The surface this nanobody covers is a mixed one on the target, a PASTA domain-containing protein from Mycolicibacterium. One side is built from loops and a helix and offers M35 and G34 beside the acids D36 and D42. The other is a strand running into a loop, R98-D99-T100-E101-K102, where basic and acidic side chains alternate around a threonine. Q74 lies on a neighboring strand. A binder here had to satisfy charges of both signs and also cover the less polar ground between them. Every structure and every binding effect below was computed, not measured, and any of them may be mistaken.

Target sequence: MKKLLVAAMTVGMAVASSSTAAAEPSWTMPNLVGMDLQGAQDAIQSLTRGAVWFSGSTDLTGKGRAQIIDRNWQVCTSTPAAGATITTSTAVRFGVVRDTEKCP

Starting nanobody sequence: QVQLQESGGGLVQPGGSLRLSCAASGFLSSLKKLRWYRQAPGEEREFVAFIWTDDGDTNYADSVKGRFTISRDNGKNTLYLQMNSLKPEDTAVYFCVAIDDDGDQSWGQGTQVTVSS

Modelled complex:
Amino acid sequence: MKKLLVAAMTVGMAVASSSTAAAEPSWTMPNLVGMDLQGAQDAIQSLTRGAVWFSGSTDLTGKGRAQIIDRNWQVCTSTPAAGATITTSTAVRFGVVRDTEKCP
Amino acid sequence: QVQLQESGGGLVQPGGSLRLSCAASGFLSSLKKLRWYRQAPGEEREFVAFIWTDDGDTNYADSVKGRFTISRDNGKNTLYLQMNSLKPEDTAVYFCVAIDDDGDQSWGQGTQVTVSS
Repeated sequence: MKKLLVAAMTVGMAVASSSTAAAEPSWTMPNLVGMDLQGAQDAIQSLTRGAVWFSGSTDLTGKGRAQIIDRNWQVCTSTPAAGATITTSTAVRFGVVRDTEKCP
Repeated sequence: QVQLQESGGGLVQPGGSLRLSCAASGFLSSLKKLRWYRQAPGEEREFVAFIWTDDGDTNYADSVKGRFTISRDNGKNTLYLQMNSLKPEDTAVYFCVAIDDDGDQSWGQGTQVTVSS
């Protein structure tokens, strides 16, 4: 009894294991430049299965316009950039202009 | 309002080529940008390419750059997507989208492209 416990136990316990030193999940940031903002935000949610449910956006023209209808905005940049690692603690943000405007 | 109809989809072997067409009708003088999207079953839609109607400037998704070419027929209301070196990953329904000066979008019905051996 005791022994088995111990070994494992060790359990580890495996413990440890237990806690599943679960490496925090991570993903590779896709290249979403050219997408509409709604599609880009949906892609992040789908990629991460909802673990990154929030992604922000900023009007790159400096006009401070709010992105009320996300599909009317075009992604020009992302933070982090495509190829970077993102985790559940990453602040994902898109730099956008209106879908009728060219990226700066 | 603009109506869009895609055509040219089909079944093709890997390495093959297809040319998609998108015929536009209606109020065309206010179109600002034309875009191709694609969507595979169970996936979110993916940007493929777009072209600005004023200067013909283009943009491509990295996954298709060098293999696909977006273009317009001069003096006609047709958007094209030439797809070369097709891969199984290109299998999807392809949609053309027109964006007018006000930012309003018109979507076609889609055309199926299947790349399979």

Residues are numbered sequentially along each chain. In the starting model, the binder's framework held the first side: Y37 and F47 lay against target M35, while R45 formed a salt bridge with target D36. The CDRs held the second. Binder K33 and R35 paired with target D99, W52 covered target T100, E101 and K102, and D55 paired with target K102. The starting design was the first incumbent, the name used here for the best design so far. Each mutant was built on the incumbent of its moment.

**Mutant 1: L31->F**

The first mutation replaced leucine with the larger, aromatic phenylalanine at position 31 in CDR1. L31 had no steady contact with the target. The mutant was predicted to leave the stability of the complex about the same, and the incumbent stayed. F31 found no steady contact either. Elsewhere, binder Q105 exchanged its hydrogen bond to target D99 for contact with target R71, a shift that came with no clear gain or cost.

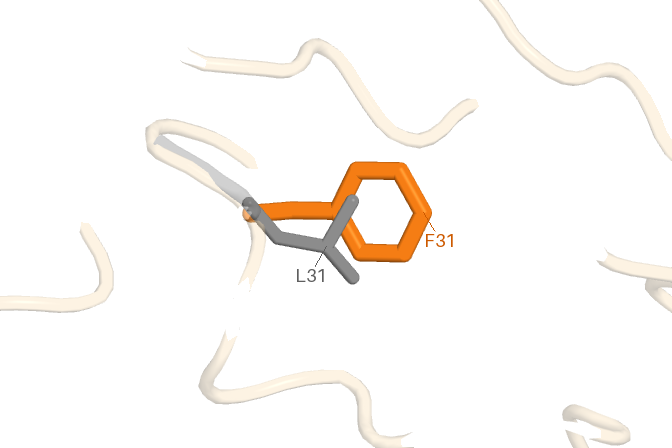
Close-up of L31->F, with the old side chain in gray and the new one in orange; no target residue is close enough to be drawn. Throughout, dashed lines are the polar contacts of just the one model drawn; a bond that most other predictions lack is treated as absent in the text.

**Mutant 2: W52->Y with D100->Y**

Two mutations came together. In CDR2, W52 lay across target T100, E101 and K102; in CDR3, D100 only grazed target T100. Both became tyrosine. The mutant was predicted to destabilize the complex, and the incumbent stayed. Y52 made hydrogen bonds to target Q74 and to the backbone of target E101, but kept broad contact only with target K102. Y100 still only grazed T100. The smaller ring at 52 may have covered less surface, but the pair does not show which mutation was to blame.

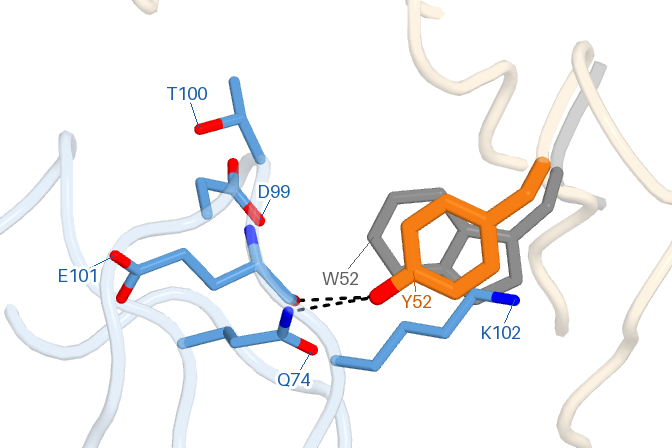
Close-up of W52->Y, with target residues Q74, D99, T100, E101 and K102 drawn in blue.

**Mutant 3: F50->V**

F50, in CDR2, made light contact with target G34 and Q74. Valine kept the nonpolar character but gave up the ring and much of the size. The mutant was predicted to destabilize the complex by a large margin, so the incumbent stayed. No reliable placement of the mutant was obtained, which leaves its contacts unknown. The likely reason is the loss of the aromatic ring.

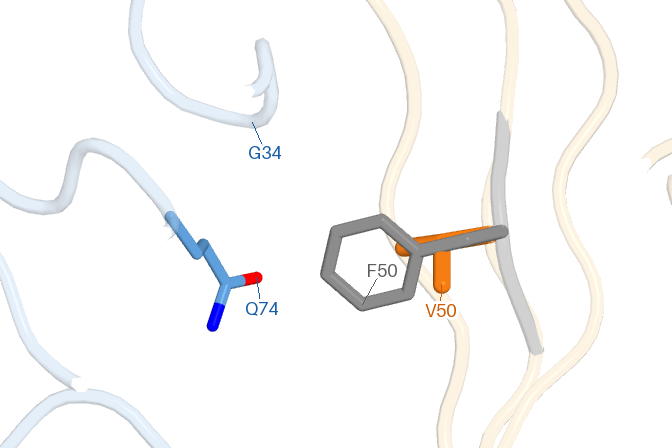
Close-up of F50->V, with the mutant laid onto the earlier design's pose and target residues G34 and Q74 drawn.

**Mutant 4: D55->S**

D55, also in CDR2, formed a salt bridge with target K102. Serine is small and polar but carries no charge. The complex was predicted to be strongly destabilized, and the incumbent was retained. The model gave no trustworthy position for S55. A neutral side chain cannot form a salt bridge with a lysine, which probably explains much of the loss.

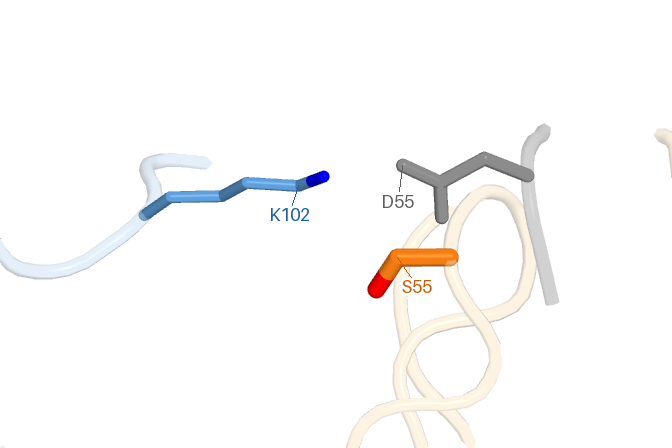
Close-up of D55->S, with target residue K102 drawn.

**Mutant 5: R35->Y with D102->N**

R35 in CDR1 formed a salt bridge with target D99, while D102 in CDR3 lightly touched target R98 and T100. The mutations to tyrosine and asparagine removed a charge at each position. Together they were predicted to destabilize the complex severely, and the incumbent stayed. No dependable pose came with the result. Losing the positive charge opposite D99 is a plausible cause, but the two mutations were not separated.

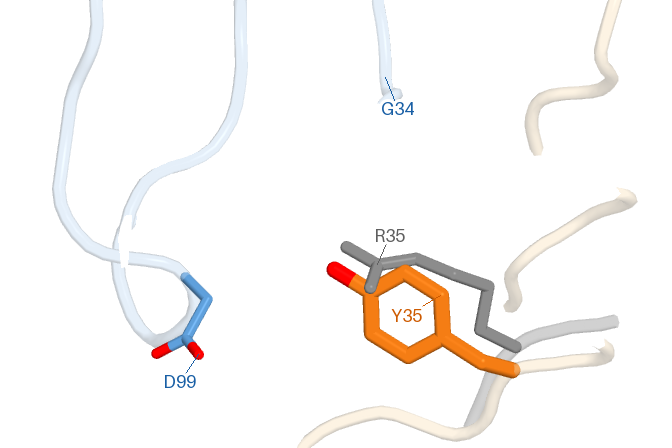
Close-up of R35->Y, with target residues G34 and D99 drawn.

**Mutant 6: D55->P**

Position 55 was changed again, this time to proline, which is uncharged and rigid. The incumbent's D55 still held its salt bridge with target K102. The mutant was predicted to destabilize the complex greatly, and it was not carried forward. Its pose was too uncertain to read contacts from. As with serine, the missing negative charge is the simplest explanation.

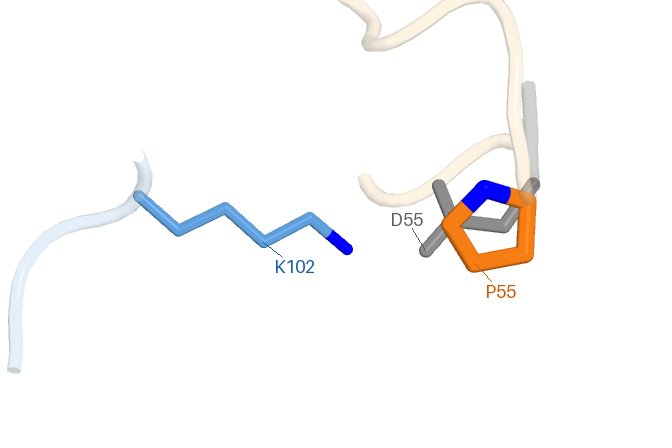
Close-up of D55->P, with target residue K102 drawn.

**Mutant 7: S30->R**

S30, in CDR1, had no steady contact with the target. Arginine brought length and a positive charge to a binder facing several acids. Even so, the predicted stability hardly moved, and the incumbent stayed. R30 made no steady contact, so its charge probably had no close partner.

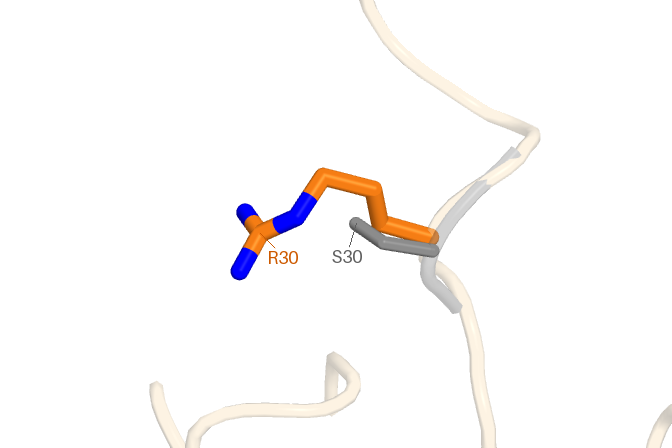
Close-up of S30->R; no target residue is close enough to be drawn.

**Mutant 8: D101->S**

Binder D101, in CDR3, made only slight contact with target T100. Serine removed its negative charge and shortened the side chain. The complex was predicted to be about as stable as before, leaving the incumbent in place. S101 made the same slight contact, which suggests that little at this interface depended on the aspartate.

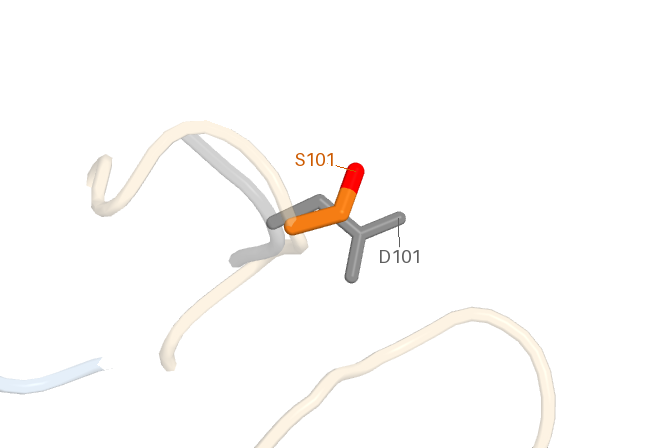
Close-up of D101->S; no target residue is close enough to be drawn.

**Mutant 9: W52->E**

W52 covered target T100, E101 and K102. Glutamate replaced that broad aromatic surface with a slimmer, negatively charged chain. The mutant was predicted to destabilize the complex by a wide margin, and the incumbent stayed. No pose could be trusted. The likely loss was the aromatic surface, which a possible attraction to target K102 evidently did not repay.

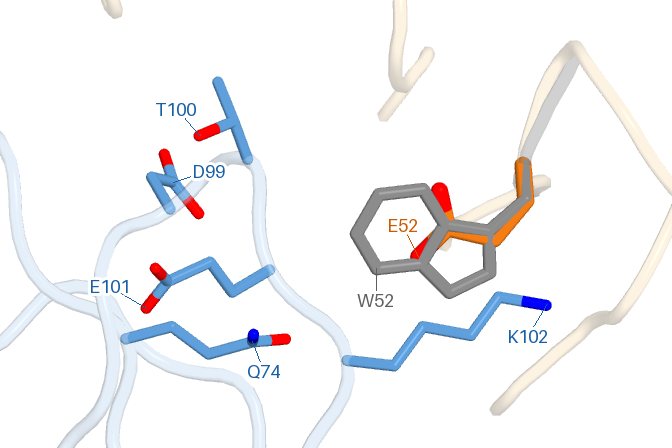
Close-up of W52->E, with the mutant laid onto the earlier design's pose and target residues Q74, D99, T100, E101 and K102 drawn.

**Mutant 10: F50->T**

F50, with its light contacts to target G34 and Q74, was mutated to threonine, which is small and partly polar. This too was predicted to destabilize the complex heavily, so the incumbent remained. The mutant's placement was again unreliable. Threonine, like valine, has no ring, and that shared lack is the probable reason.

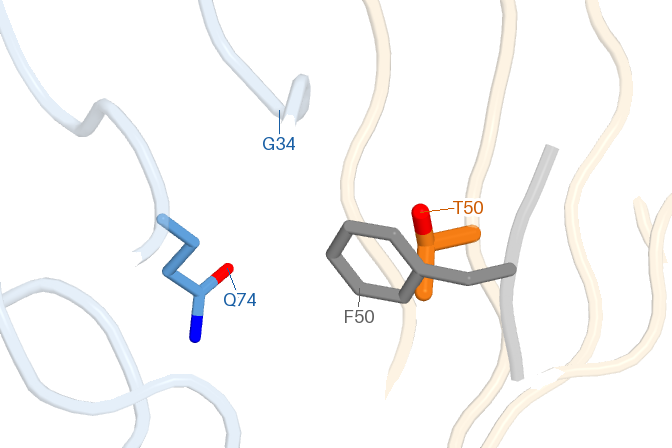
Close-up of F50->T, with target residues G34 and Q74 drawn.

**Mutant 11: D100->I**

Binder D100 only grazed target T100. Isoleucine exchanged its charge for a nonpolar, branched side chain. The mutant was predicted to stabilize the complex, and it became the new incumbent. I100 still made only a glancing contact with T100, so the contacts do not explain the gain.

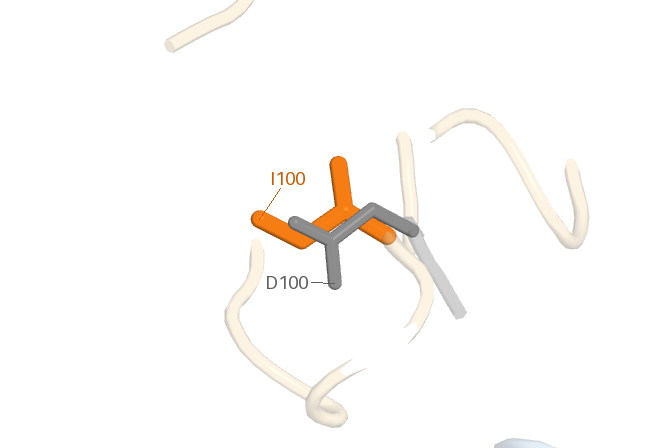
Close-up of D100->I; no target residue is close enough to be drawn.

**Mutant 12: F50->H**

In the new incumbent, F50 rested against target Q74. Histidine is more polar than phenylalanine but also has an aromatic ring. The predicted stability was about the same, and the incumbent stayed. H50 touched Q74 only lightly. Retaining a ring may be why histidine was tolerated where valine and threonine were not.

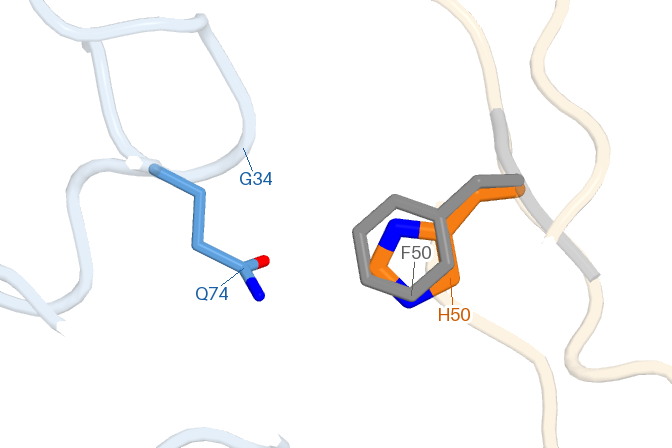
Close-up of F50->H, with target residues G34 and Q74 drawn.

**Mutant 13: D54->S**

D54, next to D55 in CDR2, had no steady contact with the target. Serine removed its charge. The mutant was predicted to stabilize the complex, and it replaced the incumbent. S54 made no steady contact, and binder Q105 lost its hydrogen bond to target D99. Nothing in the contacts accounts for the improvement.

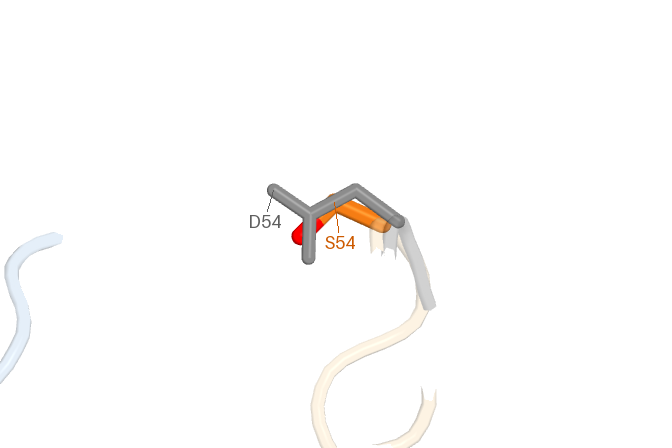
Close-up of D54->S; no target residue is close enough to be drawn.

**Mutant 14: D55->W**

D55 still paired with target K102. Tryptophan offered a large aromatic surface in place of the charge. The complex was predicted to be strongly destabilized, and the incumbent stayed. The mutant had no dependable pose. Size did not substitute for charge, in keeping with the serine and proline results.

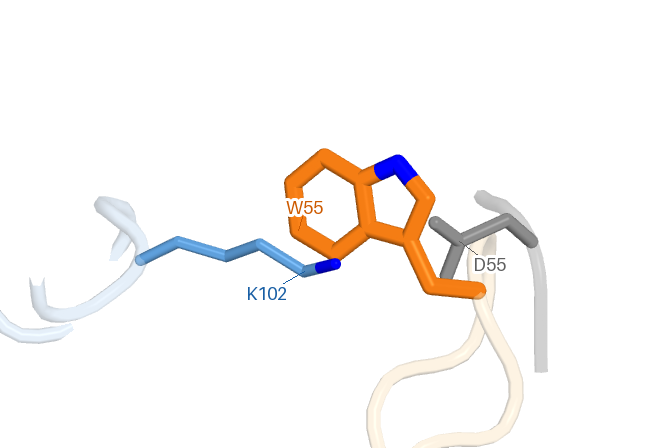
Close-up of D55->W, with target residue K102 drawn.

**Mutant 15: K33->N with D102->A**

K33 in CDR1 formed a salt bridge with target D99, lay against it, and made hydrogen bonds to its backbone and to target Q74. D102 held target R98 through a hydrogen bond from its own backbone. The mutations to asparagine and alanine came together and were predicted to destabilize the complex by a large margin. The incumbent stayed, and no pose was reliable. Asparagine cannot replace lysine's charge opposite D99, though the share owed to D102->A is unknown.

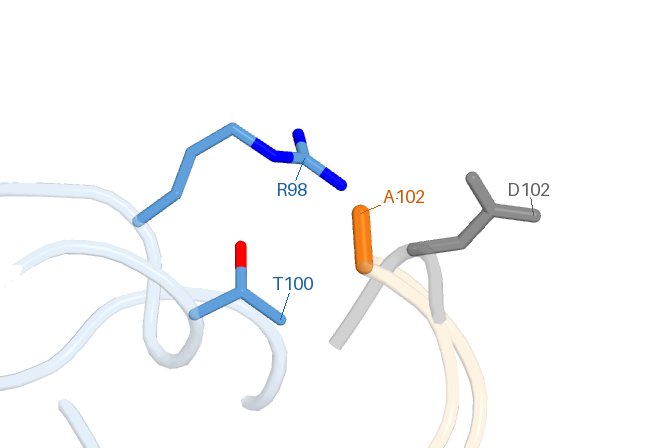
Close-up of D102->A, with the mutant laid onto the earlier design's pose and target residues R98 and T100 drawn.

**Mutant 16: W52->Y with I100->V**

W52 again covered target T100, E101 and K102, and I100 grazed T100. Tyrosine kept an aromatic ring at 52, and valine trimmed the side chain at 100. The pair was predicted to leave stability about unchanged, so the incumbent stayed. Y52 gained hydrogen bonds to target Q74 and to the backbone of target E101, and still lay against E101 and K102. V100 grazed T100 as before, while binder K33 lost its packing against target D99. The new hydrogen bonds may have offset the lost contact.

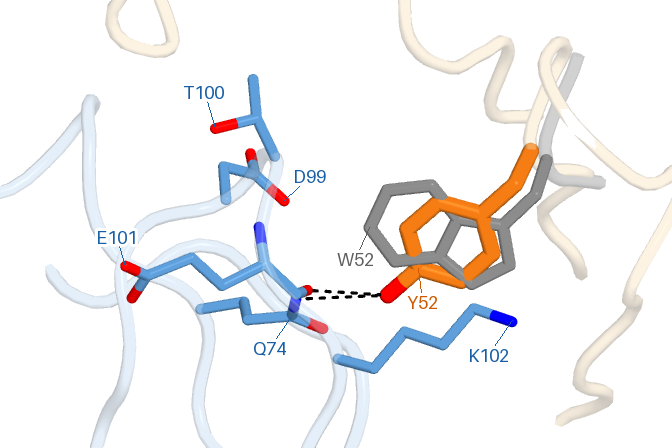
Close-up of W52->Y, with target residues Q74, D99, T100, E101 and K102 drawn.

**Mutant 17: L31->F with Q105->V**

L31 had no steady contact, and binder Q105 lightly touched target D36, R71 and D99. Phenylalanine and valine replaced them. The mutant was predicted to stabilize the complex and became the incumbent. Neither new side chain made steady contact, but binder D102 exchanged its backbone hydrogen bond to target R98 for a salt bridge with it. That ionic pair may have helped. L31->F alone had changed little in the starting design, but this does not settle how the credit divides.

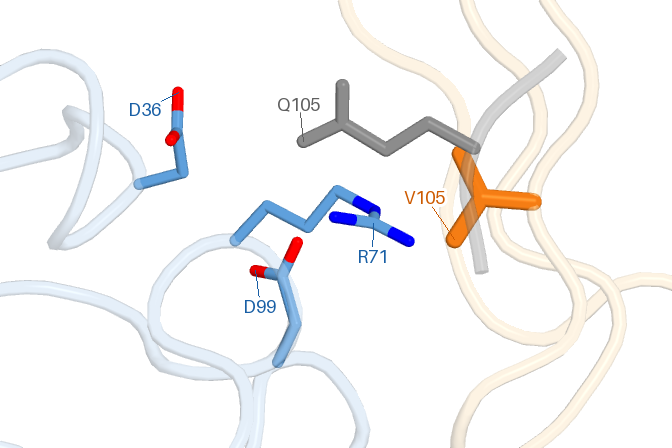
Close-up of Q105->V, with target residues D36, R71 and D99 drawn.

**Mutant 18: K32->N**

K32, in CDR1, lay against target T100. Asparagine is shorter and uncharged. The mutant was predicted to destabilize the complex greatly, and the incumbent was kept. Without a trustworthy pose, the new contacts are unknown; the shorter side chain probably covered T100 less well.

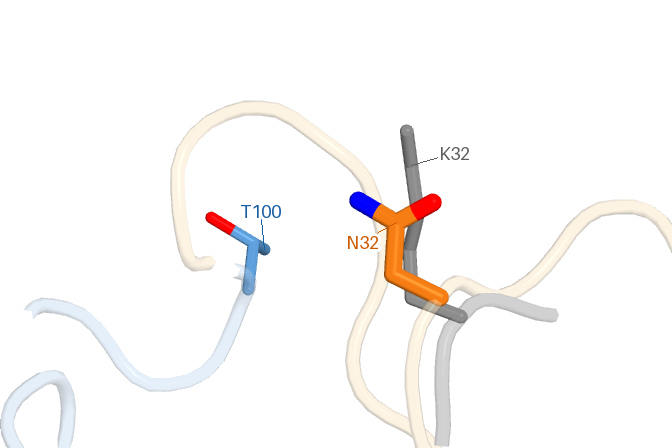
Close-up of K32->N, with target residue T100 drawn.

**The final design**

The best design overall was therefore mutant 17, which carried L31->F, D54->S, D100->I and Q105->V. It was predicted to be far more stable in complex than the starting design, with moderate confidence in its interface.

Final nanobody sequence: QVQLQESGGGLVQPGGSLRLSCAASGFLSSFKKLRWYRQAPGEEREFVAFIWTSDGDTNYADSVKGRFTISRDNGKNTLYLQMNSLKPEDTAVYFCVAIIDDGDVSWGQGTQVTVSS

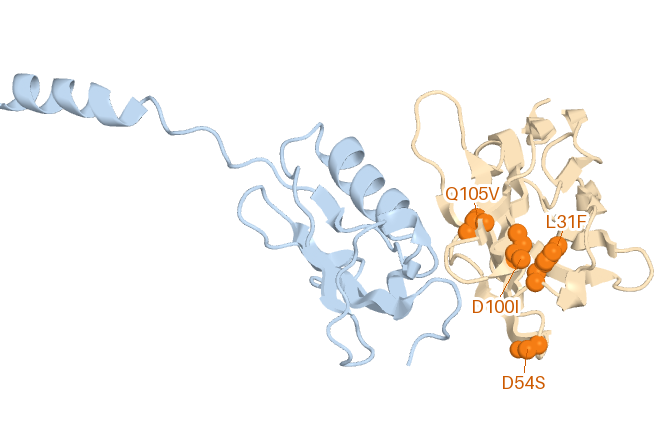
The whole final complex, with the target in pale blue, the binder in pale orange, and the side chains that differ from the start shown as orange spheres.

**What this target wants from a binder**

The predictions favor basic side chains in CDR1 facing the target's D99 and T100. K32 had the clearest support, since its mutation was made alone; K33 and R35 were each changed along with D102, so their importance is likely but not isolated. For target K102, they favor an acid at position 55, where serine, proline and tryptophan all failed. D102 may serve target R98 in a similar way, with the same doubt about paired mutations.

Between these charges, the predictions favor aromatic rings. Position 50 tolerated histidine but not valine or threonine. Position 52 suited tryptophan and rejected glutamate, while tyrosine gave mixed results, each time with a second mutation. On the framework side, Y37, R45 and F47 kept their contacts with target M35 and D36 throughout, but were never tested.

What to avoid, then, is removing the charge at 55, shortening K32, or giving up the ring at 50 or 52. Acids without a firm partner deserve suspicion: replacing D100 with isoleucine and D54 with serine helped, although replacing D101 changed little. Binder E44, which sits near the like-charged target D42, remains an untested place to look next.